# Changes to a minibinder against a DUF1488 family protein

The target is a DUF1488 family protein from Hyphomicrobiales: MKVEVSHHVDASEPDAQGFHDYHYEYDIFTFSDGDVSFLVRAYTDQPHEASFMARHVADRRHLLTERDLQNPLLLEAQDYLRTAGKTDLNWLDGERSEYRPIAPAASQRTDP

The starting binder: MDPKLKRILLRAAKELAKKYKKGSKERRIVFAIIDLVEFGVMPLPEVFDELAGHKPGLSDVLTDEDKEEIKSIPGLSPRHIEAILKPSKQ

Every structure and effect described here is a prediction, and none rests on binding measurements.

## Valine in place of Lys14, arginine in place of Ala32

How does this variant compare with its parent, the starting binder?

It scores far below the parent and is dropped. In helix 1, Val14 loses lysine's contacts with target Asp10, Tyr22 and Tyr24. In helix 2, Arg32 adds a hydrogen bond to the backbone of target Ser97. The binder also shifts, and either change could be responsible.

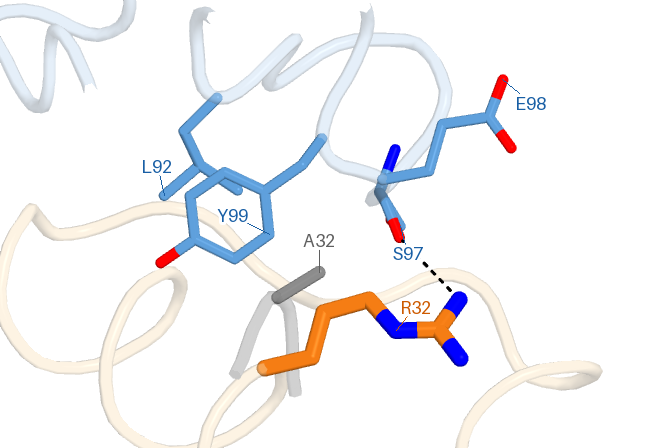
Arginine in place of Ala32 near target Ser97, Glu98 and Tyr99, with the old side chain gray, the new orange and the target blue. Dashes in these pictures mark polar contacts in a single prediction; some don't hold up in repeat predictions, and the text doesn't count them.

## Isoleucine in place of Glu15, glutamine in place of Arg28

What follows from removing a charge from each of the first two helices?

Predicted affinity increases, and this variant becomes the parent. Ile15 rests against target Asp21 without glutamate's like charge, and binder Arg11 gains a salt bridge to that aspartate. Position 28 still contacts target Tyr99. Relief of repulsion is a plausible cause, though neither change is tested alone.

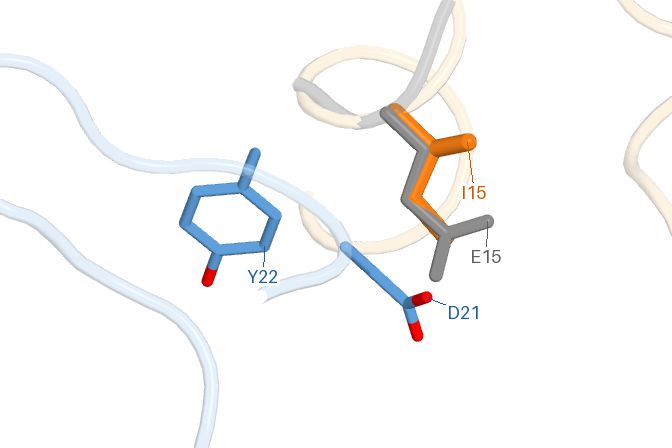
Isoleucine in place of Glu15, beside target Asp21 and Tyr22.

## Aspartate in place of Ala17, tyrosine in place of Lys18

Do these neighboring changes in helix 1 help or hurt?

They are expected to hurt greatly, so the parent stays. Asp17 gains a hydrogen bond to target Tyr24, but Tyr18 loses lysine's hydrogen bonds to target His20 and Tyr24. Adding an acid near an already acidic patch may be costly.

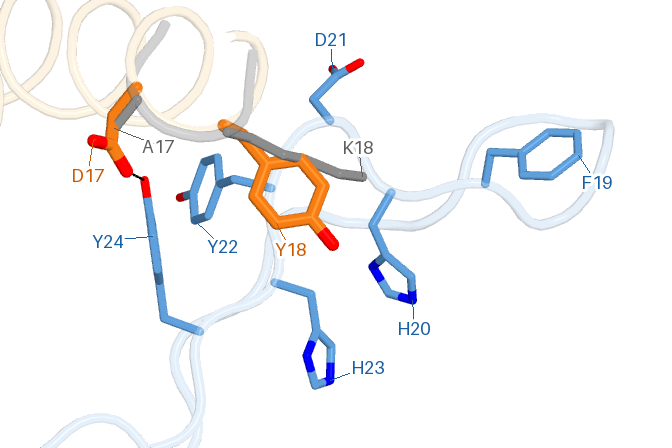
Tyrosine in place of Lys18 and aspartate in place of Ala17, along target Phe19 to Tyr24.

## Methionine in place of Ala17, aspartate in place of Phe39

How does the binder fare with an acid replacing a ring in helix 2?

This variant is predicted to bind much more weakly and is set aside. Asp39 forms a salt bridge with target Arg61 but gives up target His62 and Leu63. Met17 settles against target Tyr24, which binder Phe31 no longer contacts. The lost hydrophobic packing probably outweighs the gains.

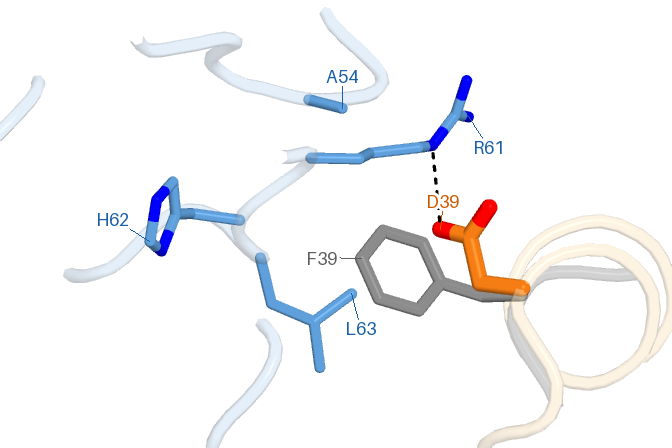
Aspartate in place of Phe39, near target Arg61, His62 and Leu63.

## Histidine in place of Lys18, glutamate in place of Leu44

What do these changes in helix 1 and a loop do?

Predicted affinity stays about the same, and the parent is kept. His18 adds contacts with target Asp21 and His23, while Glu44 loses target Arg96. Their backbone hydrogen bonds to target Tyr24 and Ser97 survive, which may explain the tolerance.

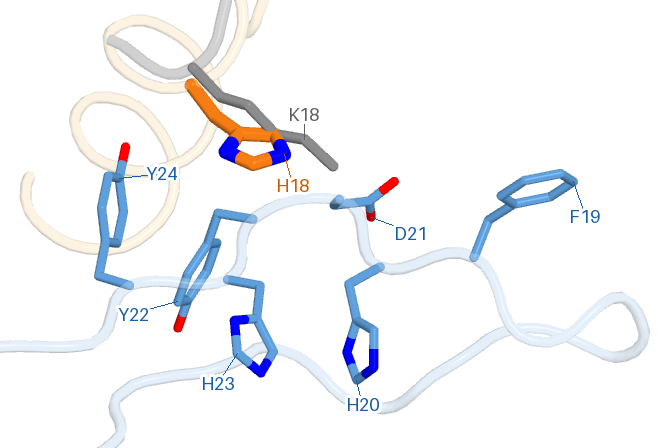
Histidine in place of Lys18, along target Phe19 to Tyr24.

## Proline in place of Lys22, leucine in place of Gln28

Where does a variant with these two nonpolar residues rank?

It is superior by the score and becomes the parent. Pro22, in a loop, gives up a salt bridge to target Asp45 but lies against both Asp45 and Gln46, and binder Arg27 gains a hydrogen bond to the latter. Leu28 keeps the contact with target Tyr99. Proline may steady the loop, and leucine may suit the aromatic ring.

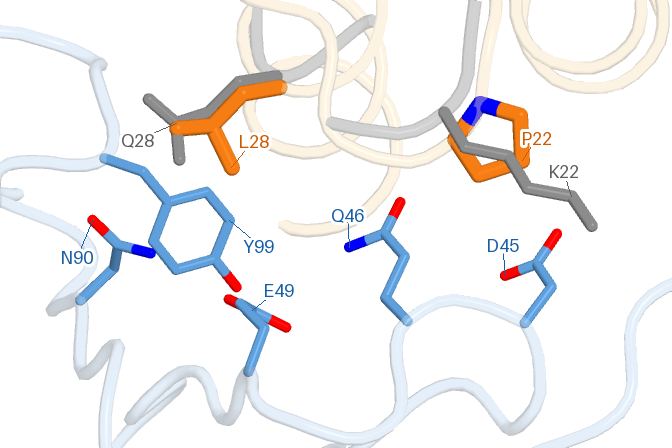
Proline in place of Lys22 and leucine in place of Gln28, with target Asp45, Gln46 and Tyr99.

## Lysine in place of Ile15, threonine in place of Pro43

What happens when position 15 turns positive and a loop loses proline?

Predicted affinity decreases sharply, and neither change is kept. Lys15 touches target Asp21 and Tyr22 without forming a salt bridge, and binder Arg11 loses its own bridge to that aspartate. Pro43 only grazed target Ser97, so any cost of replacing it may lie in loop shape.

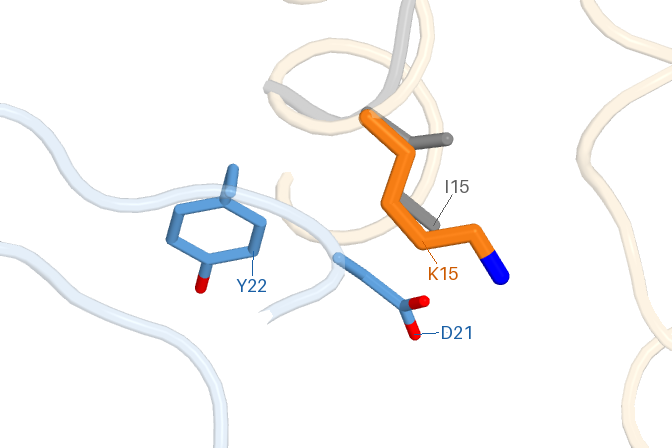
Lysine in place of Ile15, beside target Asp21 and Tyr22.

## Arginine in place of Pro22, valine in place of Phe31

How do a charged loop residue and a smaller helix 2 residue compare?

The variant scores about level with the parent, which stays. Val31 largely loses the ring's packing against target Tyr24 and Tyr43. Arg22 gains a salt bridge to target Asp45 as binder Arg27 loses one. The contacts do not clearly explain the even outcome.

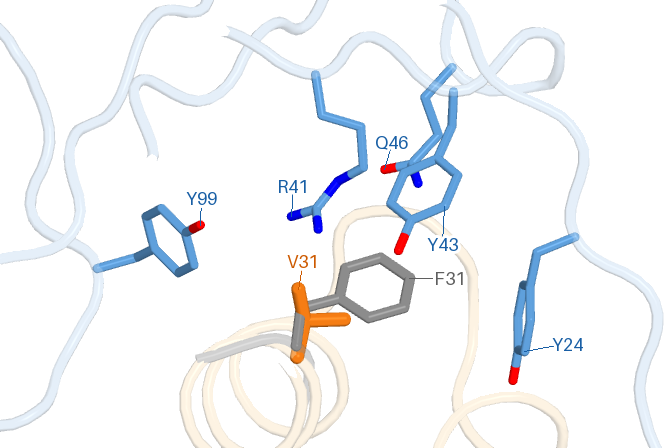
Valine in place of Phe31, among target Tyr24, Arg41, Tyr43 and Tyr99.

## Valine in place of Ala17, glycine in place of Arg27

What comes of enlarging one side chain and removing another?

The variant is far inferior by the score and is discarded. Val17 meets target Tyr24, but Gly27 loses arginine's salt bridge to target Asp45 and hydrogen bond to target Gln46. Nearby loop contacts also disappear, and glycine may loosen helix 2.

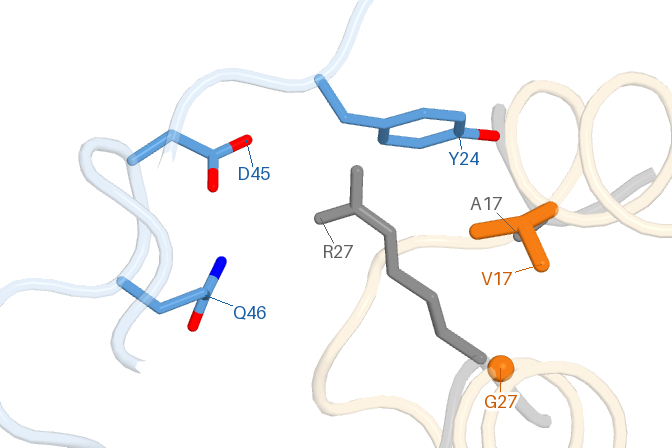
Glycine in place of Arg27 and valine in place of Ala17, with target Tyr24, Asp45 and Gln46.

## Lysine in place of Arg27, leucine in place of Ala32

How does helix 2 respond to changes that preserve charge?

The variant is predicted to bind far more weakly, so the parent remains. Lys27 only brushes target Gln46 and lacks arginine's polar bonds. Leu32 adds contact with target Ser97, while binder Leu36 loses target Leu63. Lost bonds, crowding or both could be responsible.

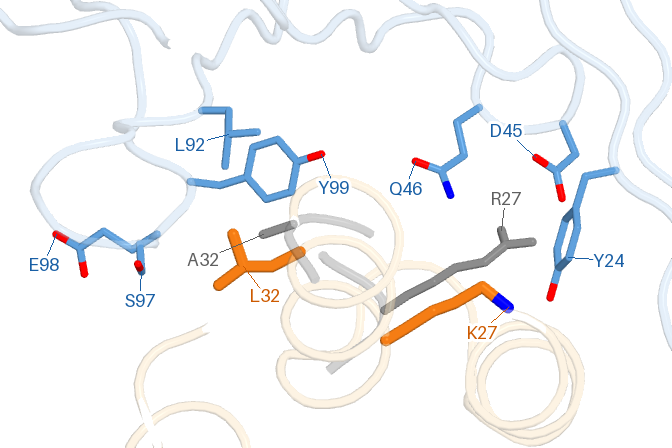
Leucine in place of Ala32 and lysine in place of Arg27, with target Asp45, Gln46 and Ser97 to Tyr99.

## Phenylalanine in place of Lys14, serine in place of Pro22

Does this pairing raise or lower predicted affinity?

Predicted affinity decreases greatly, and the pair is dropped. Phe14 keeps target Tyr22 and Tyr24 but loses the salt bridge to target Asp10. Ser22 trades proline's packing for a hydrogen bond to the backbone of target Asp45, and binder Arg27 releases target Gln46. The two effects cannot be separated.

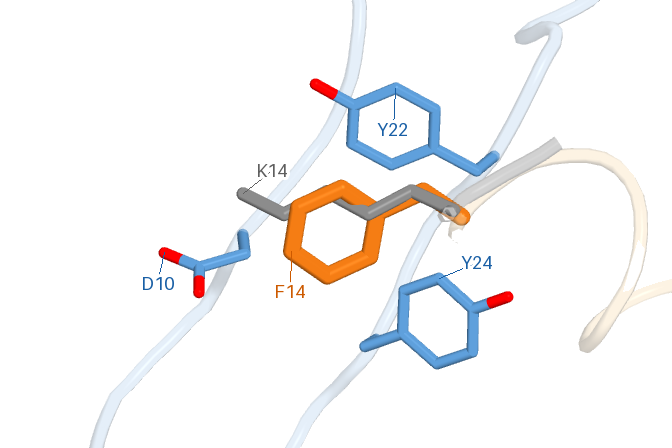
Phenylalanine in place of Lys14, near target Asp10, Tyr22 and Tyr24.

## Tryptophan in place of Ala17, phenylalanine in place of Ala32

What if two alanines become aromatic?

The variant scores far below the parent and is not kept. Ala17 sat at the edge of target Tyr24, and Ala32 against target Glu98 and Tyr99. The rings may not fit, but no reliable binding arrangement emerges to confirm this.

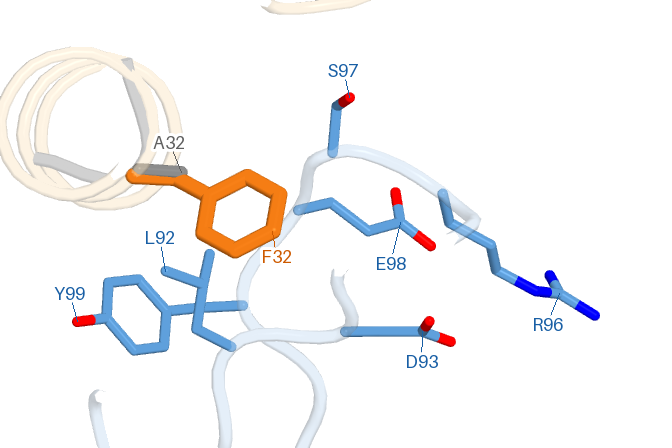
Phenylalanine in place of Ala32, laid onto the parent's pose near target Ser97, Glu98 and Tyr99.

## Tyrosine in place of both Pro43 and Leu44

How do two tyrosines fare in the loop after helix 2?

They are expected to hurt substantially, leaving the parent unchanged. Binder Tyr43 finds no lasting contact. Binder Tyr44 loses leucine's packing against target Arg96 and Ser97 and its backbone hydrogen bond to that serine, suggesting that the loop no longer sits snugly.

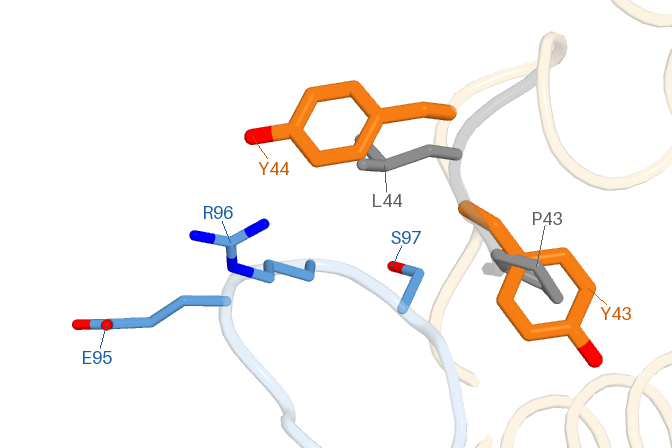
Tyrosines in place of Leu44 and Pro43, near target Glu95, Arg96 and Ser97.

## Methionine in place of Phe39, lysine in place of Leu44

What is the effect of two flexible side chains?

Predicted affinity is essentially unchanged, and the parent stays. Met39 holds target Arg61 and Leu63 but not Met53 or Ala54. Lys44 retains leucine's contacts and adds a hydrogen bond to the backbone of target Glu95. Enough packing apparently survives.

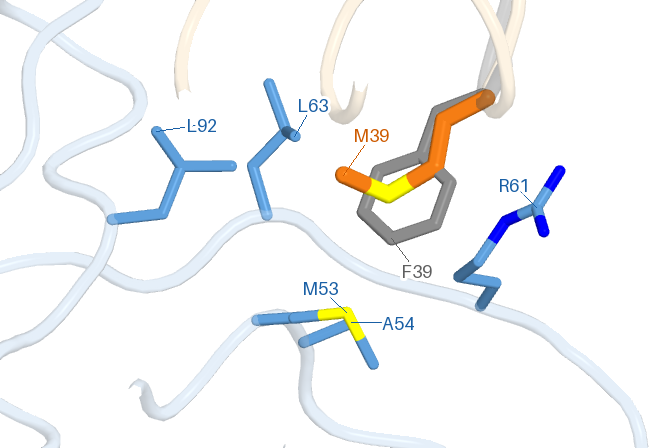
Methionine in place of Phe39, among target Met53, Ala54, Arg61 and Leu63.

## Alanine in place of Leu28, methionine in place of Phe39

How does the same methionine fare with a shorter residue 28?

The variant roughly ties with the parent by the score and is not adopted. Met39 again holds target Arg61 and Leu63. Ala28 scarcely reaches target Tyr99, suggesting that leucine's contact there contributes little.

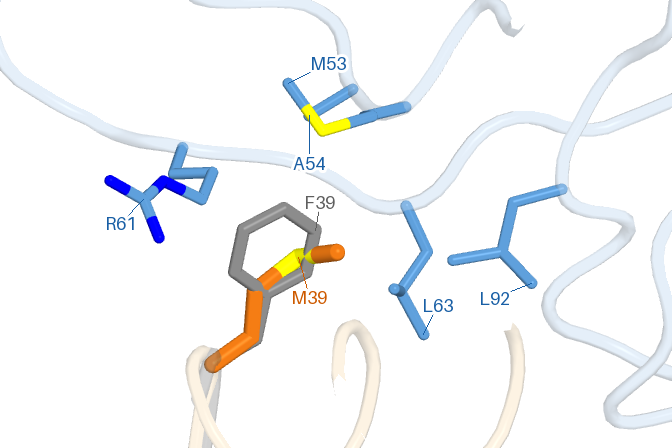
Methionine in place of Phe39, with target Met53, Arg61, Leu63 and Leu92.

## Serine in place of Lys14, tyrosine in place of Lys18

What happens when helix 1 gives up two lysines?

The variant is predicted to bind about as tightly, and the parent is retained. Ser14 loses the salt bridge to target Asp10, while Tyr18 spreads across target Asp21 to Tyr24, perhaps compensating. Both keep backbone hydrogen bonds to target Tyr24. Tyr18 is tolerated here, which casts suspicion on its earlier partner, Asp17.

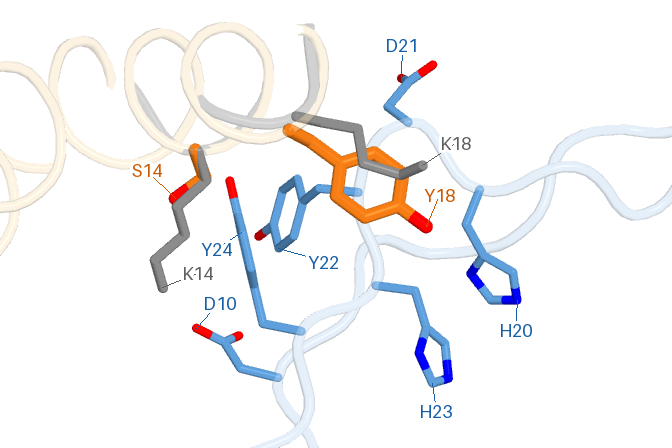
Tyrosine in place of Lys18 and serine in place of Lys14, with target Asp10 and His20 to Tyr24.

## The best design and what the predictions favor

The best design scores far above the start and carries Ile15, Pro22 and Leu28: MDPKLKRILLRAAKILAKKYKPGSKERLIVFAIIDLVEFGVMPLPEVFDELAGHKPGLSDVLTDEDKEEIKSIPGLSPRHIEAILKPSKQ

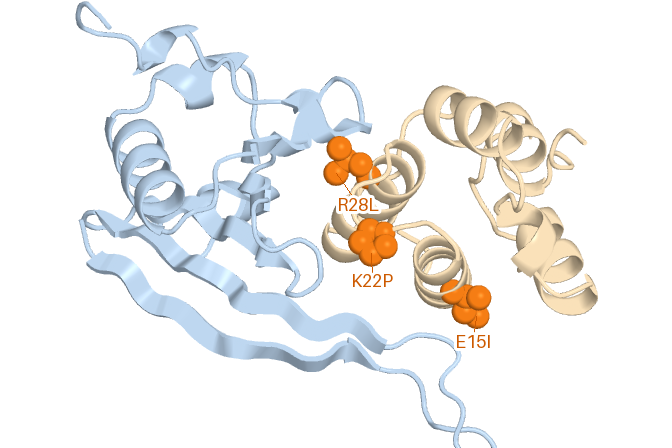
The whole complex, with the target pale blue, the binder pale orange and side chains that differ from the start as orange spheres.

Because the changes come in pairs, preferences at single positions are inferences. The predictions favor a nonpolar residue at binder position 15, leaving Arg11 to pair with target Asp21. They also favor Pro22 with Arg27 facing target Asp45 and Gln46, although Arg22 can apparently supply that salt bridge.

Binder position 39 suits a hydrophobic side chain, phenylalanine or methionine, against target Leu63. Positions 14, 18 and 44 accept some variety, and every tolerated change there preserves the backbone hydrogen bonds to target Tyr24 or Ser97. Positions 28 and 31 can be smaller in the pairings tried. Binder Asp35, paired with target Arg41, and Leu36, against target Leu63 and Leu92, also carry the modelled interface but are never varied.

The predictions argue against enlarging Ala17 or Ala32, a charge at 15, glycine or lysine at 27, aspartate at 39, and tyrosines at 43 and 44. Valine or phenylalanine at 14 and threonine at 43 also appear only in variants that score far below their parent.